Researcher: This site on a DUF6155 family protein from Prevotellaceae mixes greasy side chains with acidic ones and exposed loop backbone. A binder has to cover the former while satisfying the polar groups.

The target is: MSKATVKKLLRSMSKEDIIEMVIEMYDARKEAKEYLEYYANPNENGKLEEYKDIICAEFYPEGRRLPKARLSVCRKAVADFKKLKPSADALAELMLSYMENAIEFTHDFGDMSEQYYVSVEGNFAKTVEFIAKNGLWEKFDKRLQQCVSWASVCGYGFADGIDDIYEEARHRIVGE

The starting minibinder is: MSEADRELEQWFNYLEKAFDRLIEKAKAGKLSEEEVERKARIFSRWAKNAIERYLERKRRERR

Predicted complex (target, then binder):
Amino acid sequence: MSKATVKKLLRSMSKEDIIEMVIEMYDARKEAKEYLEYYANPNENGKLEEYKDIICAEFYPEGRRLPKARLSVCRKAVADFKKLKPSADALAELMLSYMENAIEFTHDFGDMSEQYYVSVEGNFAKTVEFIAKNGLWEKFDKRLQQCVSWASVCGYGFADGIDDIYEEARHRIVGE
Amino acid sequence: MSEADRELEQWFNYLEKAFDRLIEKAKAGKLSEEEVERKARIFSRWAKNAIERYLERKRRERR
């Protein structure tokens, strides 16, 4: 059974029949119930805070914890939030929060792996492009500049890569 | 050398570099006084946490 087969079935059903099927799913699965309740009464700010806390804890944990800096955990947090179809503003906030934490962390500690720098640079490009595409540049520009500043003293290729990504986008938006 | 010993050494190697970078930035005037104090507080907390983790692991290993 594929997504296409399920879509064909749904398109053949009345609205009332689809509602009944969705309610059956709501009753049958805890995960479906939680997902549908979010769509019925979204708490975008609560979810955003939850995912920001997950990311922050990887780099600057509170209490008795030590940082683990697991980029895969952070990417998953962004991907999971994206699945909830948040506003562009909220998604940009989470994406940039990830970049700020990861870049500040290597600014403080240095000596990250090549894989760390390659992954963070790739995600910075995605973040900058998303902010630019969604008309959010003025809101987030100062924080993007902070990321460039933190990166400027990092490994030679990372500093140049982050700066190039930022400046290319800024030129497209600000000036010719 | 135990796994606990290696972990402790790794953490203090990271923290030594972090403090060196903090001191360099402070001497160069690249950080505000408040930011220097904040980072020093964070790094000191991590040093304490690393030692506490180490001591807990060594206690378990002794028995």

How do they meet?

Modeller: Every structure and binding outcome here is computed, not measured. Binder W11 and W46 rest against target L66 and P67, while binder Y14, A18, F43 and W46 surround target F109. Binder K39 pairs with target E104 and D108. Each mutant is compared with the reference, the best design so far.

Researcher: After W11→Y + R53→V, does the binder bind more or less avidly?

Modeller: Less avidly, the prediction suggests. Binder W11 lies against target L66 and P67, and binder R53 grazes L66. The mutant cannot be placed reliably, so contacts don't reveal which swap matters.

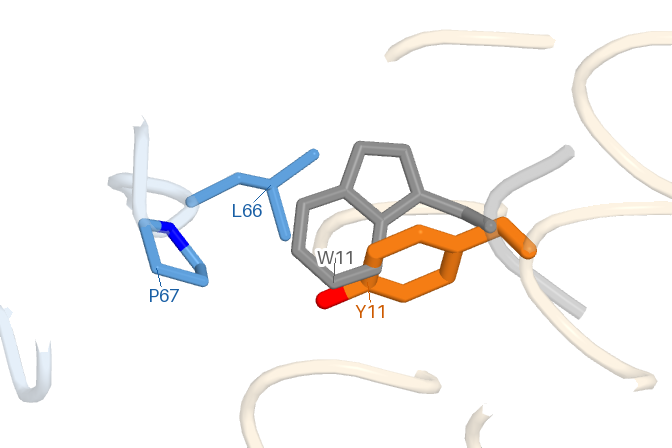
Binder W11→Y, with the old side chain gray, the new one orange, and target L66 and P67 blue. The close-ups each come from a single predicted structure, whose polar contacts are dashed; the text follows the consensus of the predictions, so the two can differ.

Researcher: Is binding diminished with F43→H + A50→I?

Modeller: Yes, predicted binding is diminished. Binder F43 covers target D108 and F109, and binder A50 just reaches target L66. The mutant has no dependable placement; a more polar ring or a bulkier isoleucine could be responsible.

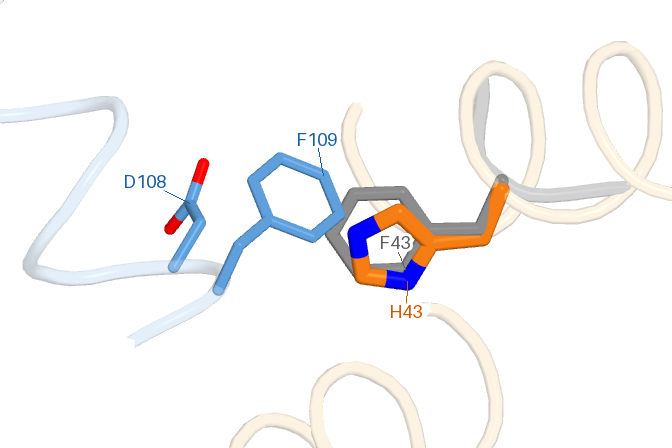
Binder F43→H beside target D108 and F109.

Researcher: How does W11→Y + W46→L look?

Modeller: Unremarkable, with predicted binding about unchanged. Binder Y11 keeps target L66 and P67, but the smaller L46 retains only target Y60, and binder N49 loses several loop contacts. New contacts, including binder E7 against target L66, may compensate. The start remains the reference.

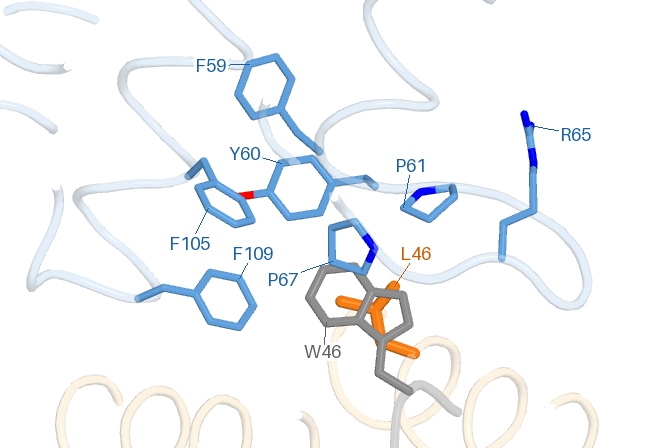
Binder W46→L among target Y60, P61, P67 and F109.

Researcher: Does Y14→L + R63→Q bind more or less avidly?

Modeller: More avidly, by prediction, and both swaps carry forward. Binder L14 meets target F109 as the tyrosine does, so an aliphatic side chain seems sufficient. Binder position 63 has no lasting contact either way. Binder E35 also ceases to sit near target E104, perhaps easing repulsion, but neither swap can claim the gain alone.

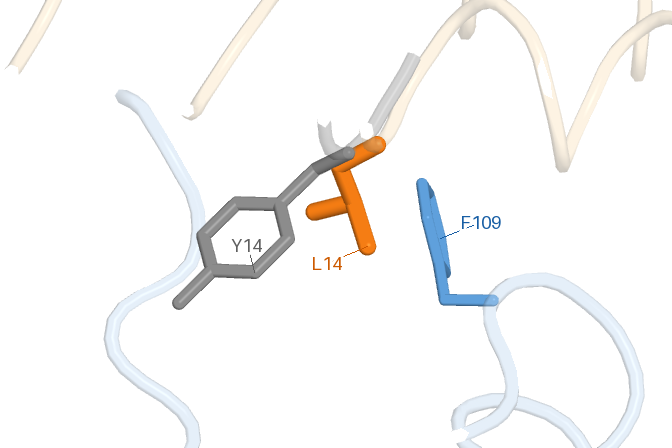
Binder Y14→L beside target F109.

Researcher: Does K17→F + F43→V diminish binding?

Modeller: Yes, greatly, in the model. Binder K17 only brushes target D108, F109 and D111, whereas binder F43 sits against the first two. No trustworthy complex emerges. Valine may be too short, or phenylalanine may suit the acidic neighbours poorly.

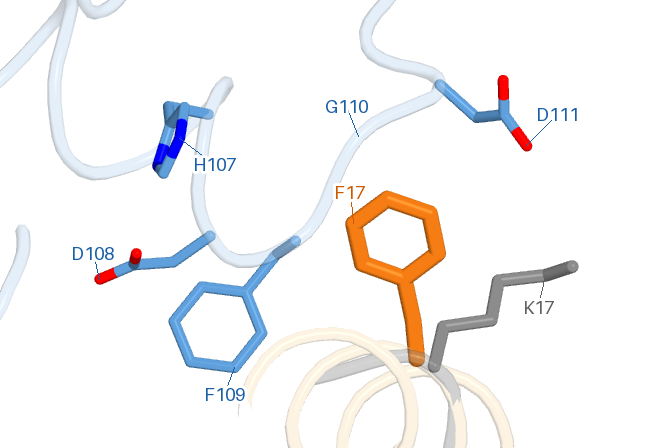
Binder K17→F near target D108, F109 and D111.

Researcher: How does A18→Q + F43→Y look?

Modeller: Very poor; predicted binding deteriorates sharply. Both original residues touch target F109, and the mutant has no reliable placement. Added bulk and polarity may be unwelcome around that hydrophobic ring.

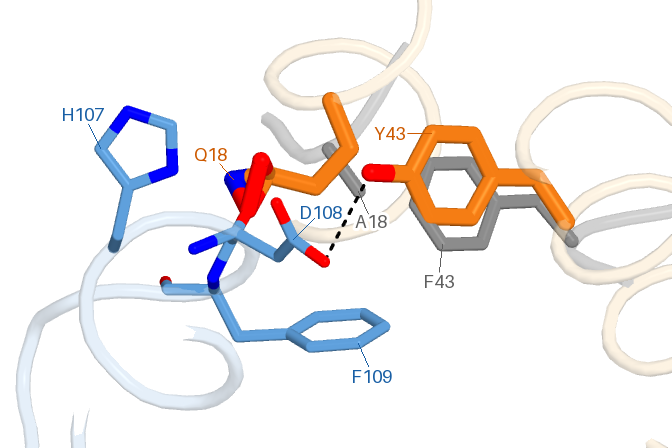
Binder A18→Q + F43→Y near target H107, D108 and F109.

Researcher: After L15→F + A18→E, is binding more or less avid?

Modeller: Far less avid, the model suggests. Binder A18 nestles against target F109, which binder L15 scarcely reaches. The mutant's contacts are uncertain, but glutamate would bring bulk and negative charge near that ring and target D108. The phenylalanine may contribute too.

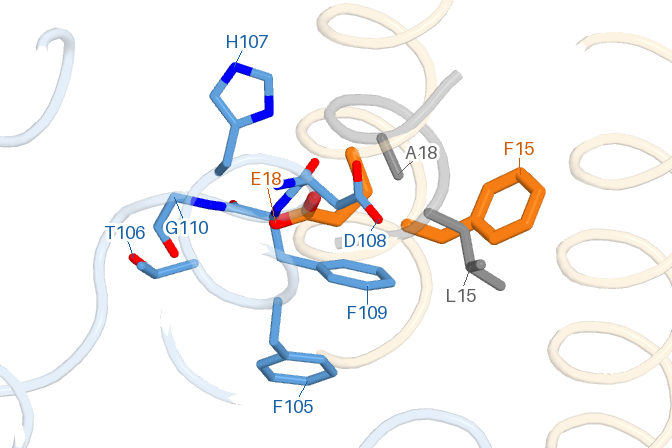
Binder L15→F + A18→E, laid onto the reference's pose, near target F105, D108 and F109.

Researcher: Is binding diminished with A18→G + K25→Y?

Modeller: No; predicted binding is greatly enhanced, and this becomes the reference. Binder K25 hydrogen-bonds to target H107 and pairs with target D108. Tyrosine gives up that salt bridge but lies against H107 and bonds to its backbone. Binder G18 only skims target D108 and F109, while binder R21 gains contact with D108. Glycine may allow a closer approach, though the swaps aren't separated.

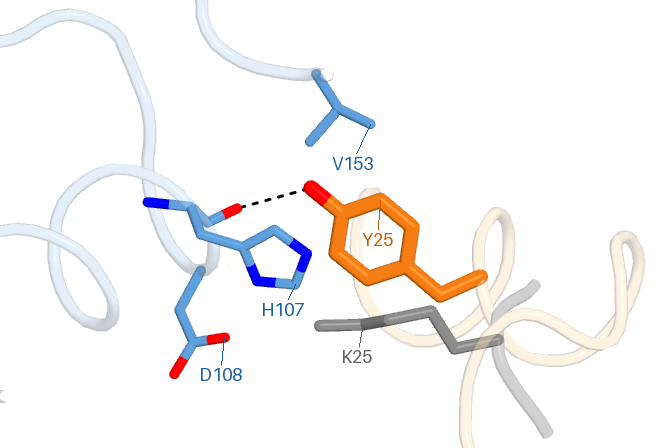
Binder K25→Y near target H107, D108 and V153.

Researcher: How does W11→Y + E52→D look?

Modeller: Promising: predicted binding improves, and both swaps stay. Binder Y11 still covers target L66 and P67 and adds a hydrogen bond to the proline's backbone. Binder D52 forms a salt bridge with target R64, which the reference's glutamate hardly touches. Binder W46 also gains target F59. Earlier mutants with W11→Y show no gain, so its value may depend on context.

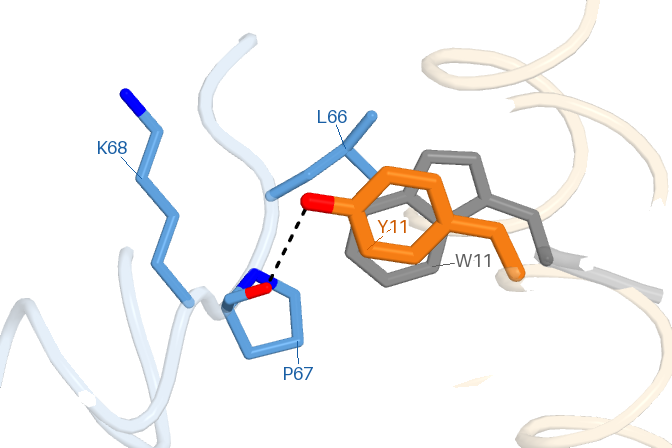
Binder W11→Y beside target L66, P67 and K68.

Researcher: Does L15→F + W46→L bind more or less avidly?

Modeller: Apparently neither; modelled binding looks unchanged, so the reference stands. Binder L46 keeps target P61 and P67 but loses F59, Y60, L66 and F109. Binder F15, unlike the leucine it replaces, reaches target L66 and P67, possibly making up for the missing ring.

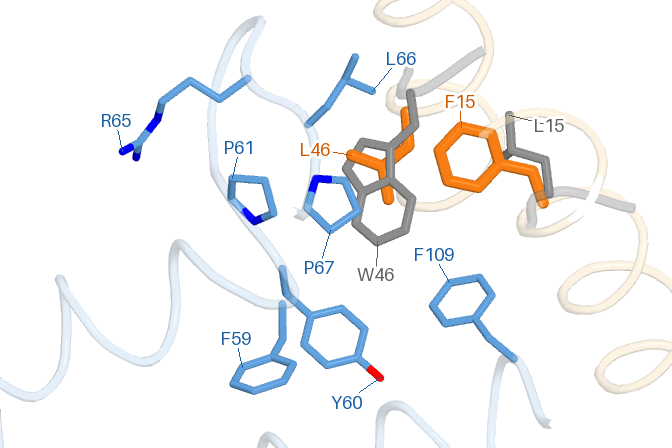
Binder L15→F + W46→L among target Y60, P61, L66, P67 and F109.

Researcher: Does Y25→K + A50→E diminish binding?

Modeller: Yes, predicted binding falls steeply. Binder K25 still touches and hydrogen-bonds to target H107, but loses the bond to its backbone. Binder E50 retains contact with target L66, setting a charge against a greasy side chain. Either change could be costly.

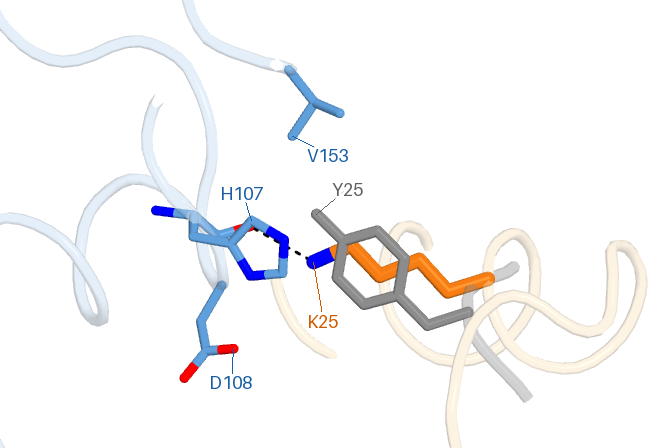
Binder Y25→K near target H107, D108 and V153.

Researcher: How does L15→F + F43→I look?

Modeller: Unremarkable; computed binding is much the same, and neither swap is kept. Binder I43 maintains contact with target F109, suggesting that a ring is optional there. Binder F15 adds only a glancing touch on target L66.

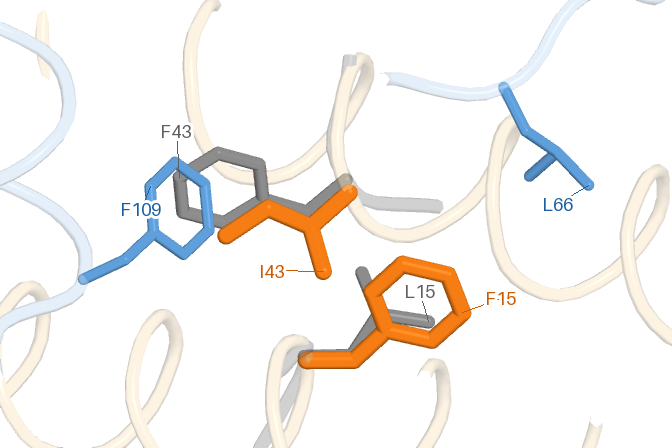
Binder L15→F + F43→I near target L66 and F109.

Researcher: After R21→L + E35→D, is binding more or less avid?

Modeller: Neither, by prediction, so the reference holds. Binder R21 bonds to the backbone of target H107 and lies along D108, F109 and G110. Leucine keeps only F109, so the other contacts may be dispensable. Neither acid at binder position 35 engages the target consistently.

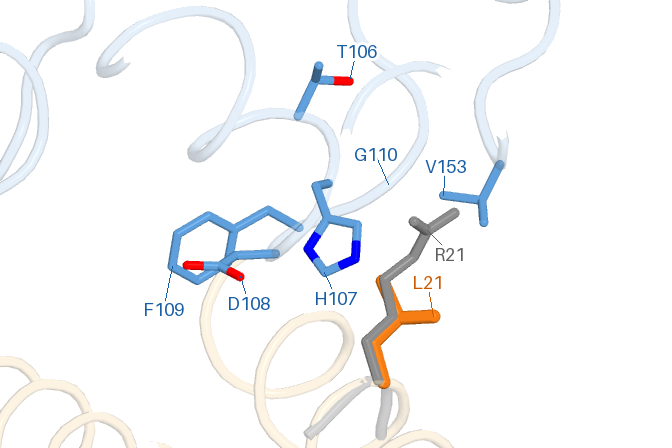
Binder R21→L near target H107, D108, F109 and G110.

Researcher: Is binding diminished with Y25→F + K39→R?

Modeller: No, it is predicted to stay about level, and the reference is retained. Binder F25 loses the backbone hydrogen bond but rests on target H107 and V153, suggesting the ring matters more than the hydroxyl. Binder R39 preserves the salt bridges to target E104 and D108.

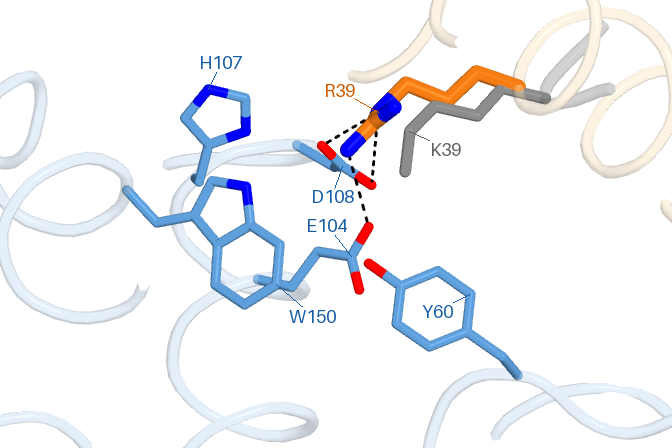
Binder K39→R near target E104 and D108.

Researcher: How does Q10→N + W46→F look?

Modeller: Predicted binding is essentially unchanged, as is the reference. Binder F46 keeps target Y60, P61, P67 and F109 while losing F59 and L66, so a smaller ring appears adequate. Binder D52 loses its bridge to target R64, and binder position 10 has no stable contact before or after.

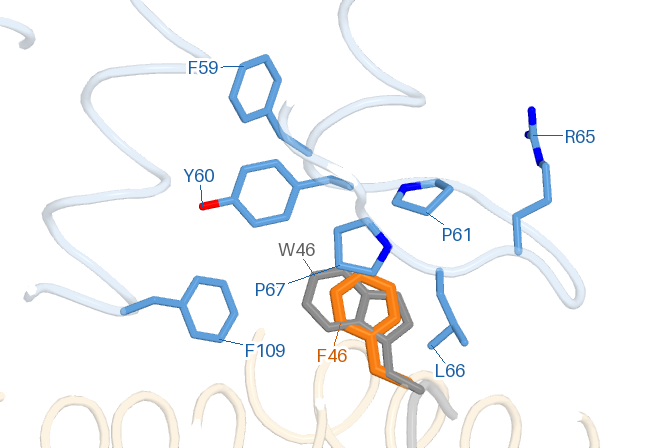
Binder W46→F among target F59, Y60, P61, L66, P67 and F109.

Researcher: Does Y25→I + K39→N bind more or less avidly?

Modeller: Much less avidly, in the prediction. Binder I25 hardly reaches target H107, and the short, neutral N39 loses the salt bridges to target E104 and D108. Binder R21, R45 and A50 each shed a contact too. The lost ring, the lost charge or both may explain it.

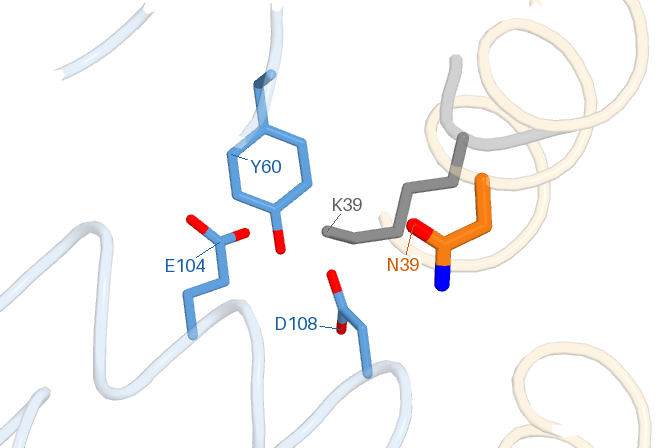
Binder K39→N near target Y60, E104 and D108.

Researcher: Which design comes out best overall?

Modeller: The one carrying W11→Y + Y14→L + A18→G + K25→Y + E52→D + R63→Q. It is predicted to bind far better than the start, with a confidently modelled interface.

Its sequence is: MSEADRELEQYFNLLEKGFDRLIEYAKAGKLSEEEVERKARIFSRWAKNAIDRYLERKRRERQ

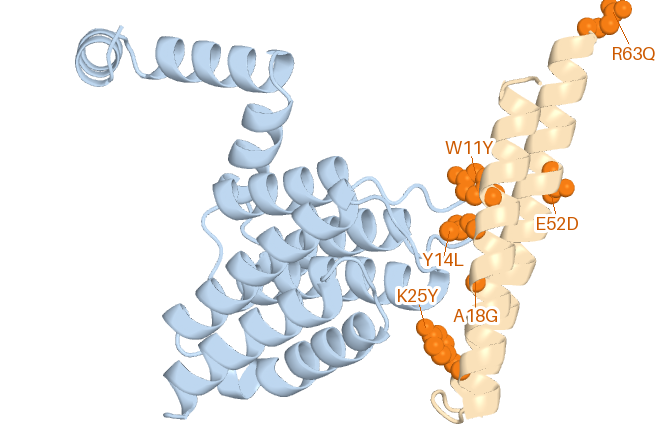
The whole final complex, with the target pale blue, the binder pale orange and side chains that differ from the start as orange spheres.

Researcher: What does this target want from a binder?

Modeller: The predictions favor hydrophobic cover for target F109 from binder positions 14, 43 and 46, with a tiny residue at 18. They favor an aromatic ring at binder 25 against target H107, and a positive charge at binder 39 facing target E104 and D108. Along the target loop, binder Y11, W46 and A50 supply packing, R45 and N49 bond to backbone, and D52 pairs with target R64, though that bridge seems expendable. Binder 46 tolerates smaller hydrophobic residues.

The warnings are inferences, since every swap comes paired. On the binder, the predictions disfavor bulky polar residues at 18, valine or more polar rings at 43, enlarging 50, and removing the ring at 25 together with the charge at 39.